# Mutating an antibody Fv against an FAD-binding domain-containing protein

The target is an FAD-binding domain-containing protein from the Terrabacteria group.

Target sequence: MRDVGLKRGRLYELMHGGRGLLLDQTGRLSVAGWADRVDHVVDESRELDVPAVLLRPDGHVAWVGEDQQDLRVLLPKWFGAAVS

Starting Fv, heavy (H:) and light (L:) chains, each numbered sequentially: VH: EVQLVESGAEVKKPGASVKVSCKASGYTFTLAAIHWVRQAPGQRLEWMGWIVMEFGYTKYSQKFQDRVTITRDTSASTAYMELSSLRSEDTAIYYCARRPVFSLDPDFDEDILRSLYWGQGTLVTVSS VL: QSALTQPASVSGSPGQSITISCTGTSSDTGSLDYVSWFQQHPGKAPKLMLYDVNKRPSGVSSRFSGSKSGNTASLTISGLQAEDEADYYCSSKRGWKDLVFGGGTKLTVL

Predicted complex (target, then binder):
């Protein structure tokens, strides 16, 4: 994924080793059950025309969308089973 | 220079489908989104949907979501809009319009990155 | 409610200035930071006149200017000329959100 500017800084400055990141421009998504492995950043970018992007720890795009159920179906594929 | 060239006019019967192409040049194709907008004779501009080239992400207006499909061919720098189950009310000029993806990279041309550029339009006539 | 409201028509005489308004809902106020204006002559594709409220692409006359206040954006055409007679549309695109058009304004030059 290319780097993009956010209100709080550049996207790759928010990536942490070994963790995924959900960049959520909608403010309506949740990573509950995967918060130990996936950071949830709610912010907006003029440079990114999609509602949300899920990034793998290596920066590759795992998912693009805005539907919570679609995200919930996809999260186990990249990050394993949910935890409580 | 940025150019969007649409396919030629089409005459269709009710119930058929039409697929309009939009060939882009003068910019990096994957750095933009393509919107499809139609205009019936004497009517307002009507947004149909878009495709974000970088991800292949599509979104359709609620009015058209059951009948419209927007696709791309990156190797041909071309976007497509297909409208199925045509009715006489679908007689309109169909435009593609490019909105570039903005970047903080100082090498990007800001005028090109912030503008919406239109194709010449494709007249689709639906008649018995 | 992502509609943008424009007057149906405006008119002016050659040499005058006219203003066309584009009003969003109060919930869409931030969307007006990204307003563009398009000129459309009969039988032609829309042409970009302004973007980001008040920025002009290369080749657009400085007679075209834009402003924003609250939830209303405005296009002002100074030194009105016969060739300015056209339909004018505002639009807004805020990042991931849908593209929205105003209903259009017919400008008549008398």

All structures and effects described here are a model's predictions, plausible but untested by experiment.

## Design 1: H:V52T + H:F55P + H:P100G + L:Y34M

Computed binding drops sharply from the starting Fv, our first reference. In that reference, H:F55 rests against M1, L48, V50, V61 and V64 of the target (whose residues carry no prefix). H:V52 touches D49 and V50, H:P100 grazes D49, and L:Y34 meets R46. The variant has no reliable pose. Lost hydrophobic contact and altered loop backbones are plausible causes, but the four mutations cannot be separated.

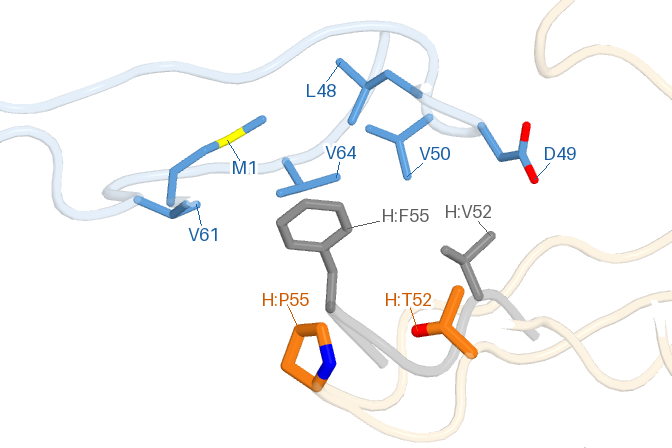
H:F55P and H:V52T laid onto the reference pose near L48, D49, V50 and V64, with old side chains gray, new ones orange and target residues blue. In every panel, a dashed line is a polar contact in that particular model; only those that persist from model to model count as bonds in the text.

## Design 2: H:F55Q

The predicted effect is negative. Glutamine in this CDR-H2 position keeps contact with V61 and V64 but gives up M1, L48 and V50. The pose shifts, and the salt bridge from H:E54 to R2 breaks. A polar amide is probably a poor substitute for a ring on so hydrophobic a patch.

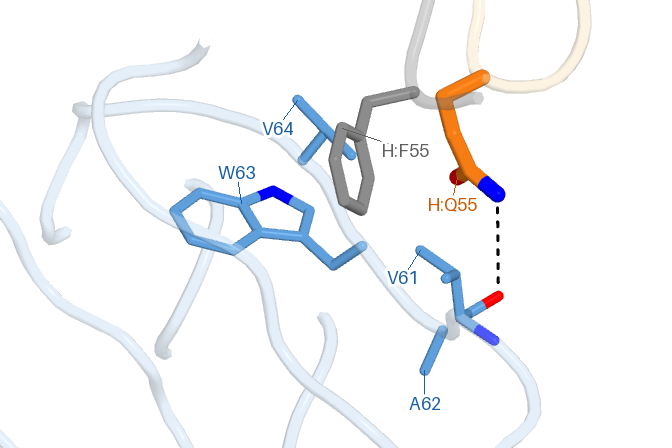
H:F55Q near V61, W63 and V64, with the old binder laid onto the new pose.

## Design 3: H:R114N

This mutation is predicted to be neutral, so the reference stands. H:R114, in CDR-H3, lies near the similarly charged R46, whereas asparagine makes no lasting target contact. Removing the apparent repulsion brings no benefit, which suggests that it costs little.

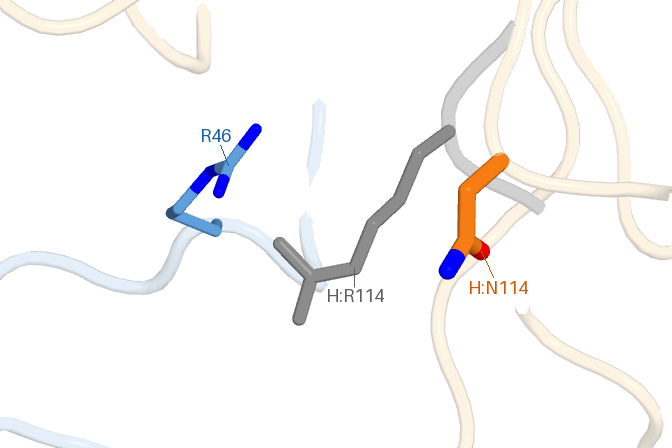
H:R114N beside R46.

## Design 4: H:A32S + H:I112D

Computed binding is essentially unchanged, and the pair is not kept. Neither position holds a contact with the target, before or after. Elsewhere, H:E110 gains a salt bridge to R46, while those from L:D52 to R46 and L:R94 to E44 disappear. Such exchanges may roughly cancel.

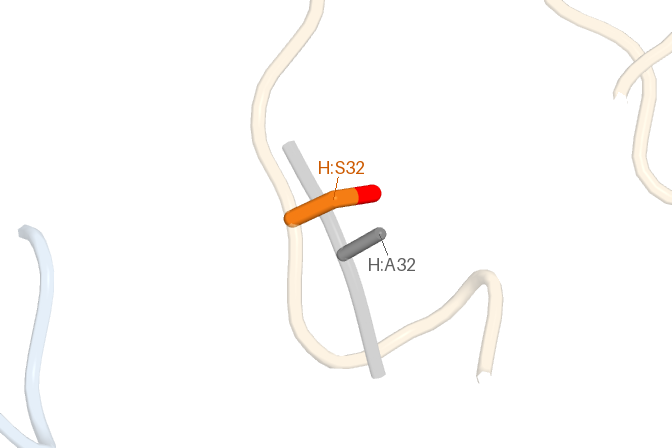
H:A32S, with no target residue close enough to draw.

## Design 5: H:F55D + H:Y57G + H:R99S + H:R114K

The result is a large predicted loss, with no dependable pose. Besides the H:F55 ring, the design removes H:Y57, which lies against V50, P51 and V64 and hydrogen-bonds to E66. It also removes the H:R99 salt bridge to D49, while position H:114 stays positive. Stripping two rings and placing a carboxylate by a hydrophobic patch probably both contribute.

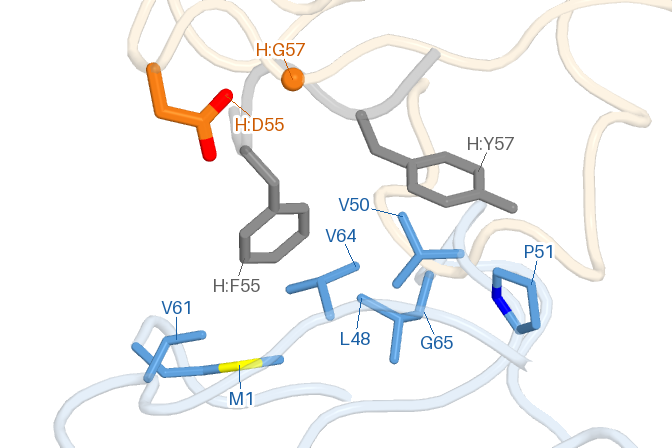
H:F55D and H:Y57G laid onto the reference pose near L48, V50, P51 and V64.

## Design 6: H:W50Y + L:N54T

This design is superior by the score and becomes the reference. H:W50 lies against D49, but the smaller tyrosine has no persistent target contact, and neither residue at L:54 has one. L:K97 gains a salt bridge to D49 and H:Y57 reaches G65, while L:Y34 and H:R114 lose contact with R46. The smaller ring may let D49 find a charged partner, although neither mutation is tested alone.

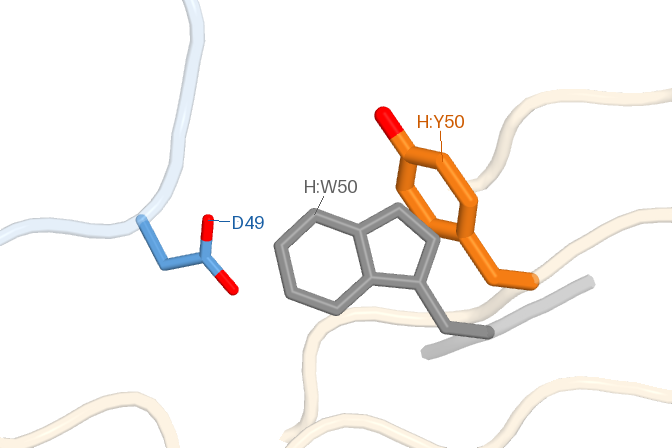
H:W50Y beside D49.

## Design 7: H:Y57N

Computed binding goes down. The tyrosine spans V50, P51, V64 and G65 and hydrogen-bonds to E66, whereas asparagine touches only G65. The pose moves, separating H:F55 from L48 and H:E54 from R2. Asparagine can form hydrogen bonds too, but apparently lacks the reach and flat surface needed here.

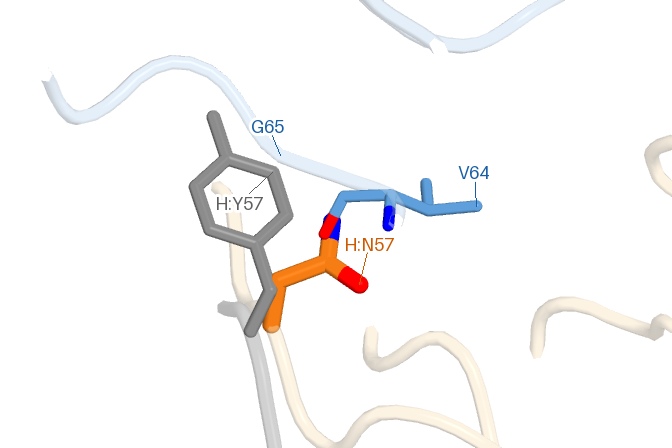
H:Y57N near V64 and G65, with the old binder laid onto the new pose.

## Design 8: H:Y57G + H:F102D + H:S103N + H:F108M

The combination is predicted to be strongly deleterious, and the model cannot place it with confidence. Glycine again deletes the H:Y57 side chain, and aspartate replaces a ring that lies against the acidic E47, inviting repulsion. H:S103 and H:F108 have no regular target contacts to lose. Design 7 makes the missing tyrosine a likely contributor.

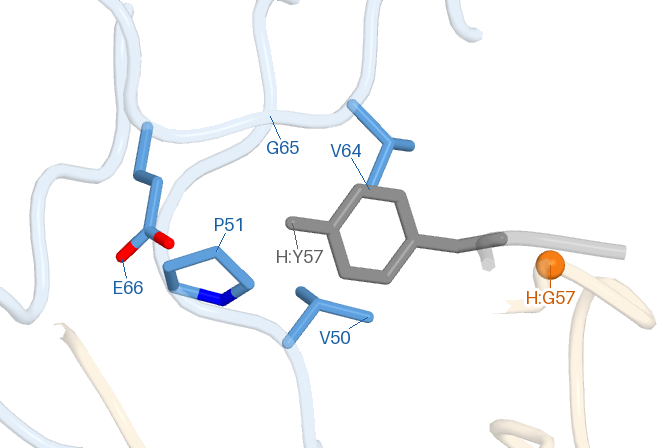
H:Y57G near V50, P51, V64, G65 and E66.

## Design 9: H:V52Y + H:F55L + H:Y57W + H:S103L

By the score, this design is far inferior. In a shifted pose, H:Y52 touches V64 instead of V50, and H:L55 meets W63 and V64 but leaves L48 and V50. H:W57 loses both V50 and the hydrogen bond to E66, while H:L103 merely brushes R2. The salt bridges from H:E54 to R2 and L:K97 to D49 also break. All three CDR-H2 replacements abandon V50, suggesting that shape matters as well as hydrophobicity.

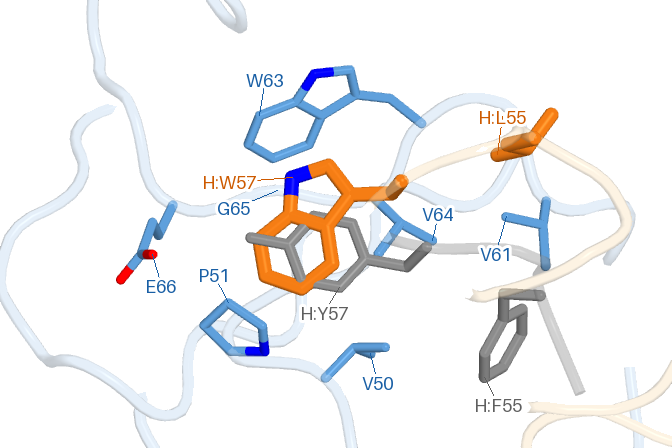
H:Y57W and H:F55L near V50, P51, W63, V64 and E66.

## Design 10: H:A32S + H:L104P + L:Y34E + L:G95R

These mutations give a predicted gain, and all four enter the reference. Two light-chain positions that lacked stable contacts now pair with opposite charges. L:E34, in CDR-L1, forms a salt bridge with R46. L:R95, in CDR-L3, forms one with E44 and hydrogen-bonds to the Q25 backbone. Both heavy-chain sites remain out of contact.

The pose adjusts, and H:Y50 gains a hydrogen bond to the D49 backbone as L:K97 loses its salt bridge to D49. Charge complementarity is a reasonable explanation, though no single mutation can be credited.

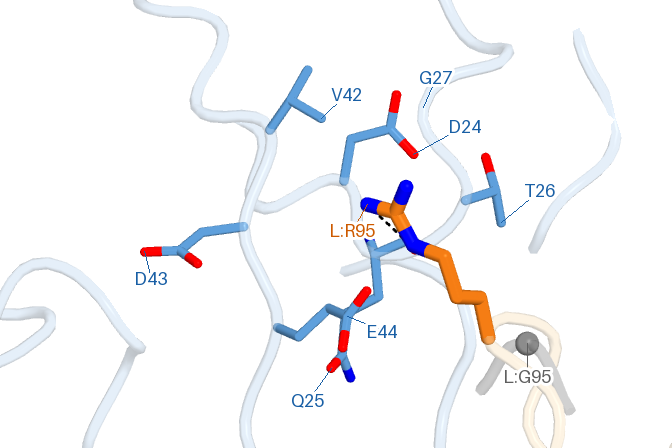
L:G95R near Q25, T26 and E44, with the old binder laid onto the new pose.

## Design 11: L:W96Q

Computed binding goes up, making this the new reference. The CDR-L3 tryptophan presses against T26 and R28, while glutamine only skims T26, R28, P51 and E66. No new bond explains the gain. A smaller, polar side chain may simply suit this largely polar surface better.

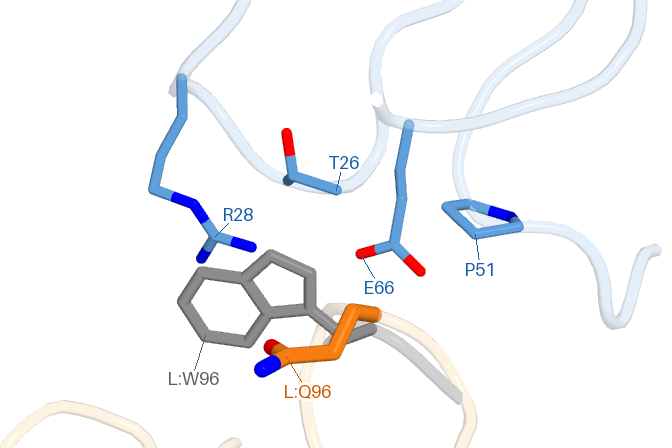
L:W96Q near T26, R28, P51 and E66.

## Design 12: H:F102I

The predicted effect is negligible, and phenylalanine stays. Its ring lies against R2 and E47, which isoleucine only just reaches. This CDR-H3 contact therefore seems to contribute little.

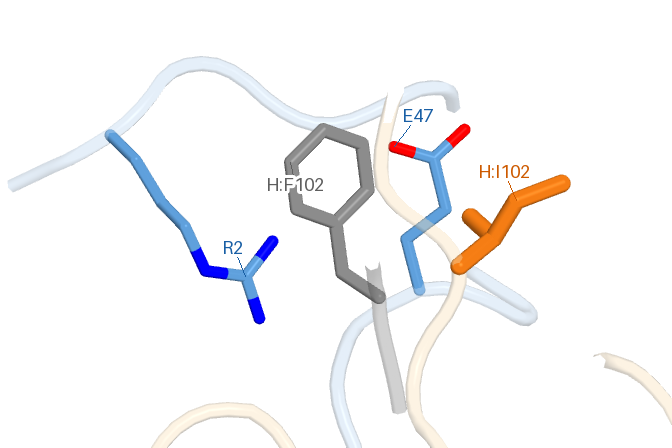
H:F102I near R2 and E47.

## Design 13: H:V101S + L:Q96F

The pair is predicted to be deleterious. H:V101 fits against E47, L48 and D49, and serine trades that packing for a hydrogen bond to D49. L:F96 restores a ring against T26 and R28. New hydrogen bonds from L:R95 and L:K97 to the target backbone do not compensate. The result agrees with design 11 in disfavoring a ring at L:96, but losing the valine may matter too.

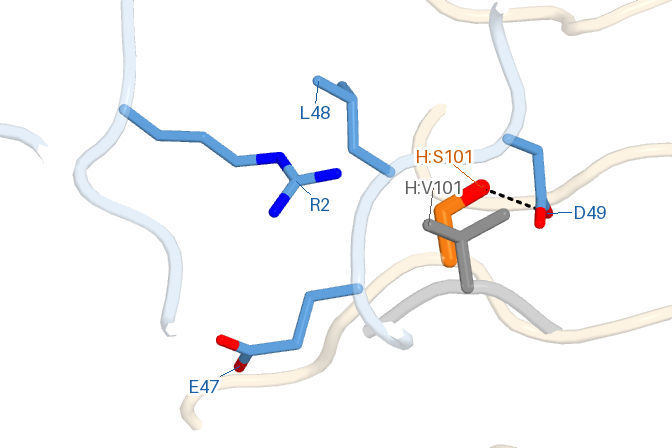
H:V101S near E47, L48 and D49.

## Design 14: H:A33L + H:F55W

Computed binding falls steeply. H:L33, in CDR-H1, presses on D49, which alanine scarcely touches, and H:W55 adds M1 to the phenylalanine's contacts. However, H:V52 loses its packing with D49, H:E54 with R2, and H:V101 with E47. The added bulk at one or both sites may push neighbors out of place.

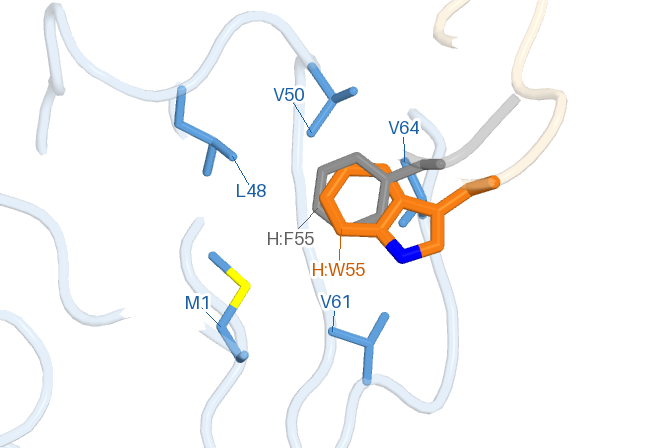
H:F55W near M1, L48, V50, V61 and V64.

## Design 15: H:Y50E + H:F55I + L:E34P + L:K97F

The predicted effect is strongly negative. H:E50 loses the hydrogen bond to the D49 backbone, H:I55 leaves L48 and V50, and L:P34 cannot form the salt bridge to R46. L:F97 still lies against Q25, D49 and V50, but lacks the lysine's hydrogen bonds to Q25 and the S45 backbone. The pose shifts, and a new salt bridge from H:R114 to D49 appears insufficient to offset these losses.

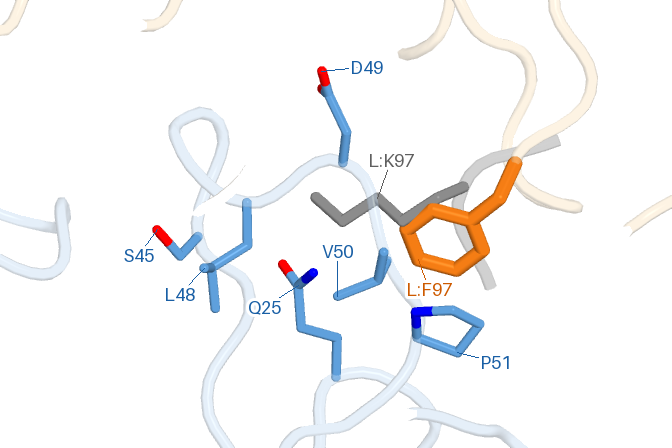
L:K97F near Q25, S45, D49, V50 and P51.

## The final design and the target's preferences

Design 11 is the best overall, with a confidently modelled interface and predicted binding far above the start. It carries H:A32S + H:W50Y + H:L104P + L:Y34E + L:N54T + L:G95R + L:W96Q.

Final sequence: VH: EVQLVESGAEVKKPGASVKVSCKASGYTFTLSAIHWVRQAPGQRLEWMGYIVMEFGYTKYSQKFQDRVTITRDTSASTAYMELSSLRSEDTAIYYCARRPVFSPDPDFDEDILRSLYWGQGTLVTVSS VL: QSALTQPASVSGSPGQSITISCTGTSSDTGSLDEVSWFQQHPGKAPKLMLYDVTKRPSGVSSRFSGSKSGNTASLTISGLQAEDEADYYCSSKRRQKDLVFGGGTKLTVL

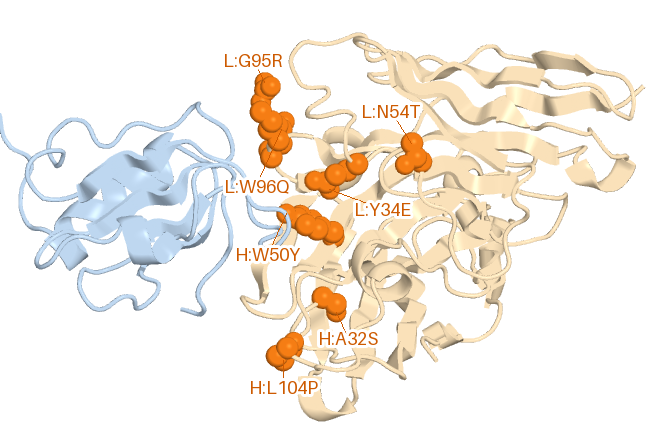
The final complex, with the target pale blue, the binder pale orange and side chains that differ from the start as orange spheres.

The predictions favor two CDR-H2 rings on the target's hydrophobic patch: phenylalanine at H:55 against L48, V50, V61 and V64, and tyrosine at H:57 across V50, P51, V64 and G65, with a hydrogen bond to E66. The compact H:V52 and H:V101 pack alongside, and H:Y50 bonds to the D49 backbone.

Around this core, the favored design matches charges: H:E54 with R2, H:K59 with E66, L:E34 and L:D52 with R46, and L:K93 with D49. L:K97 hydrogen-bonds to Q25 and S45. The L:R95 bridge to E44 is less certain, since it is not among the final model's main contacts.

Glutamine is preferred to a large ring at L:96, while H:102 and H:114 each tolerate the one substitution tested alone. Above all, the predictions argue against replacing H:F55 or H:Y57, or adding bulk around them: every design that changes either ring, to a smaller or a larger residue, loses computed binding.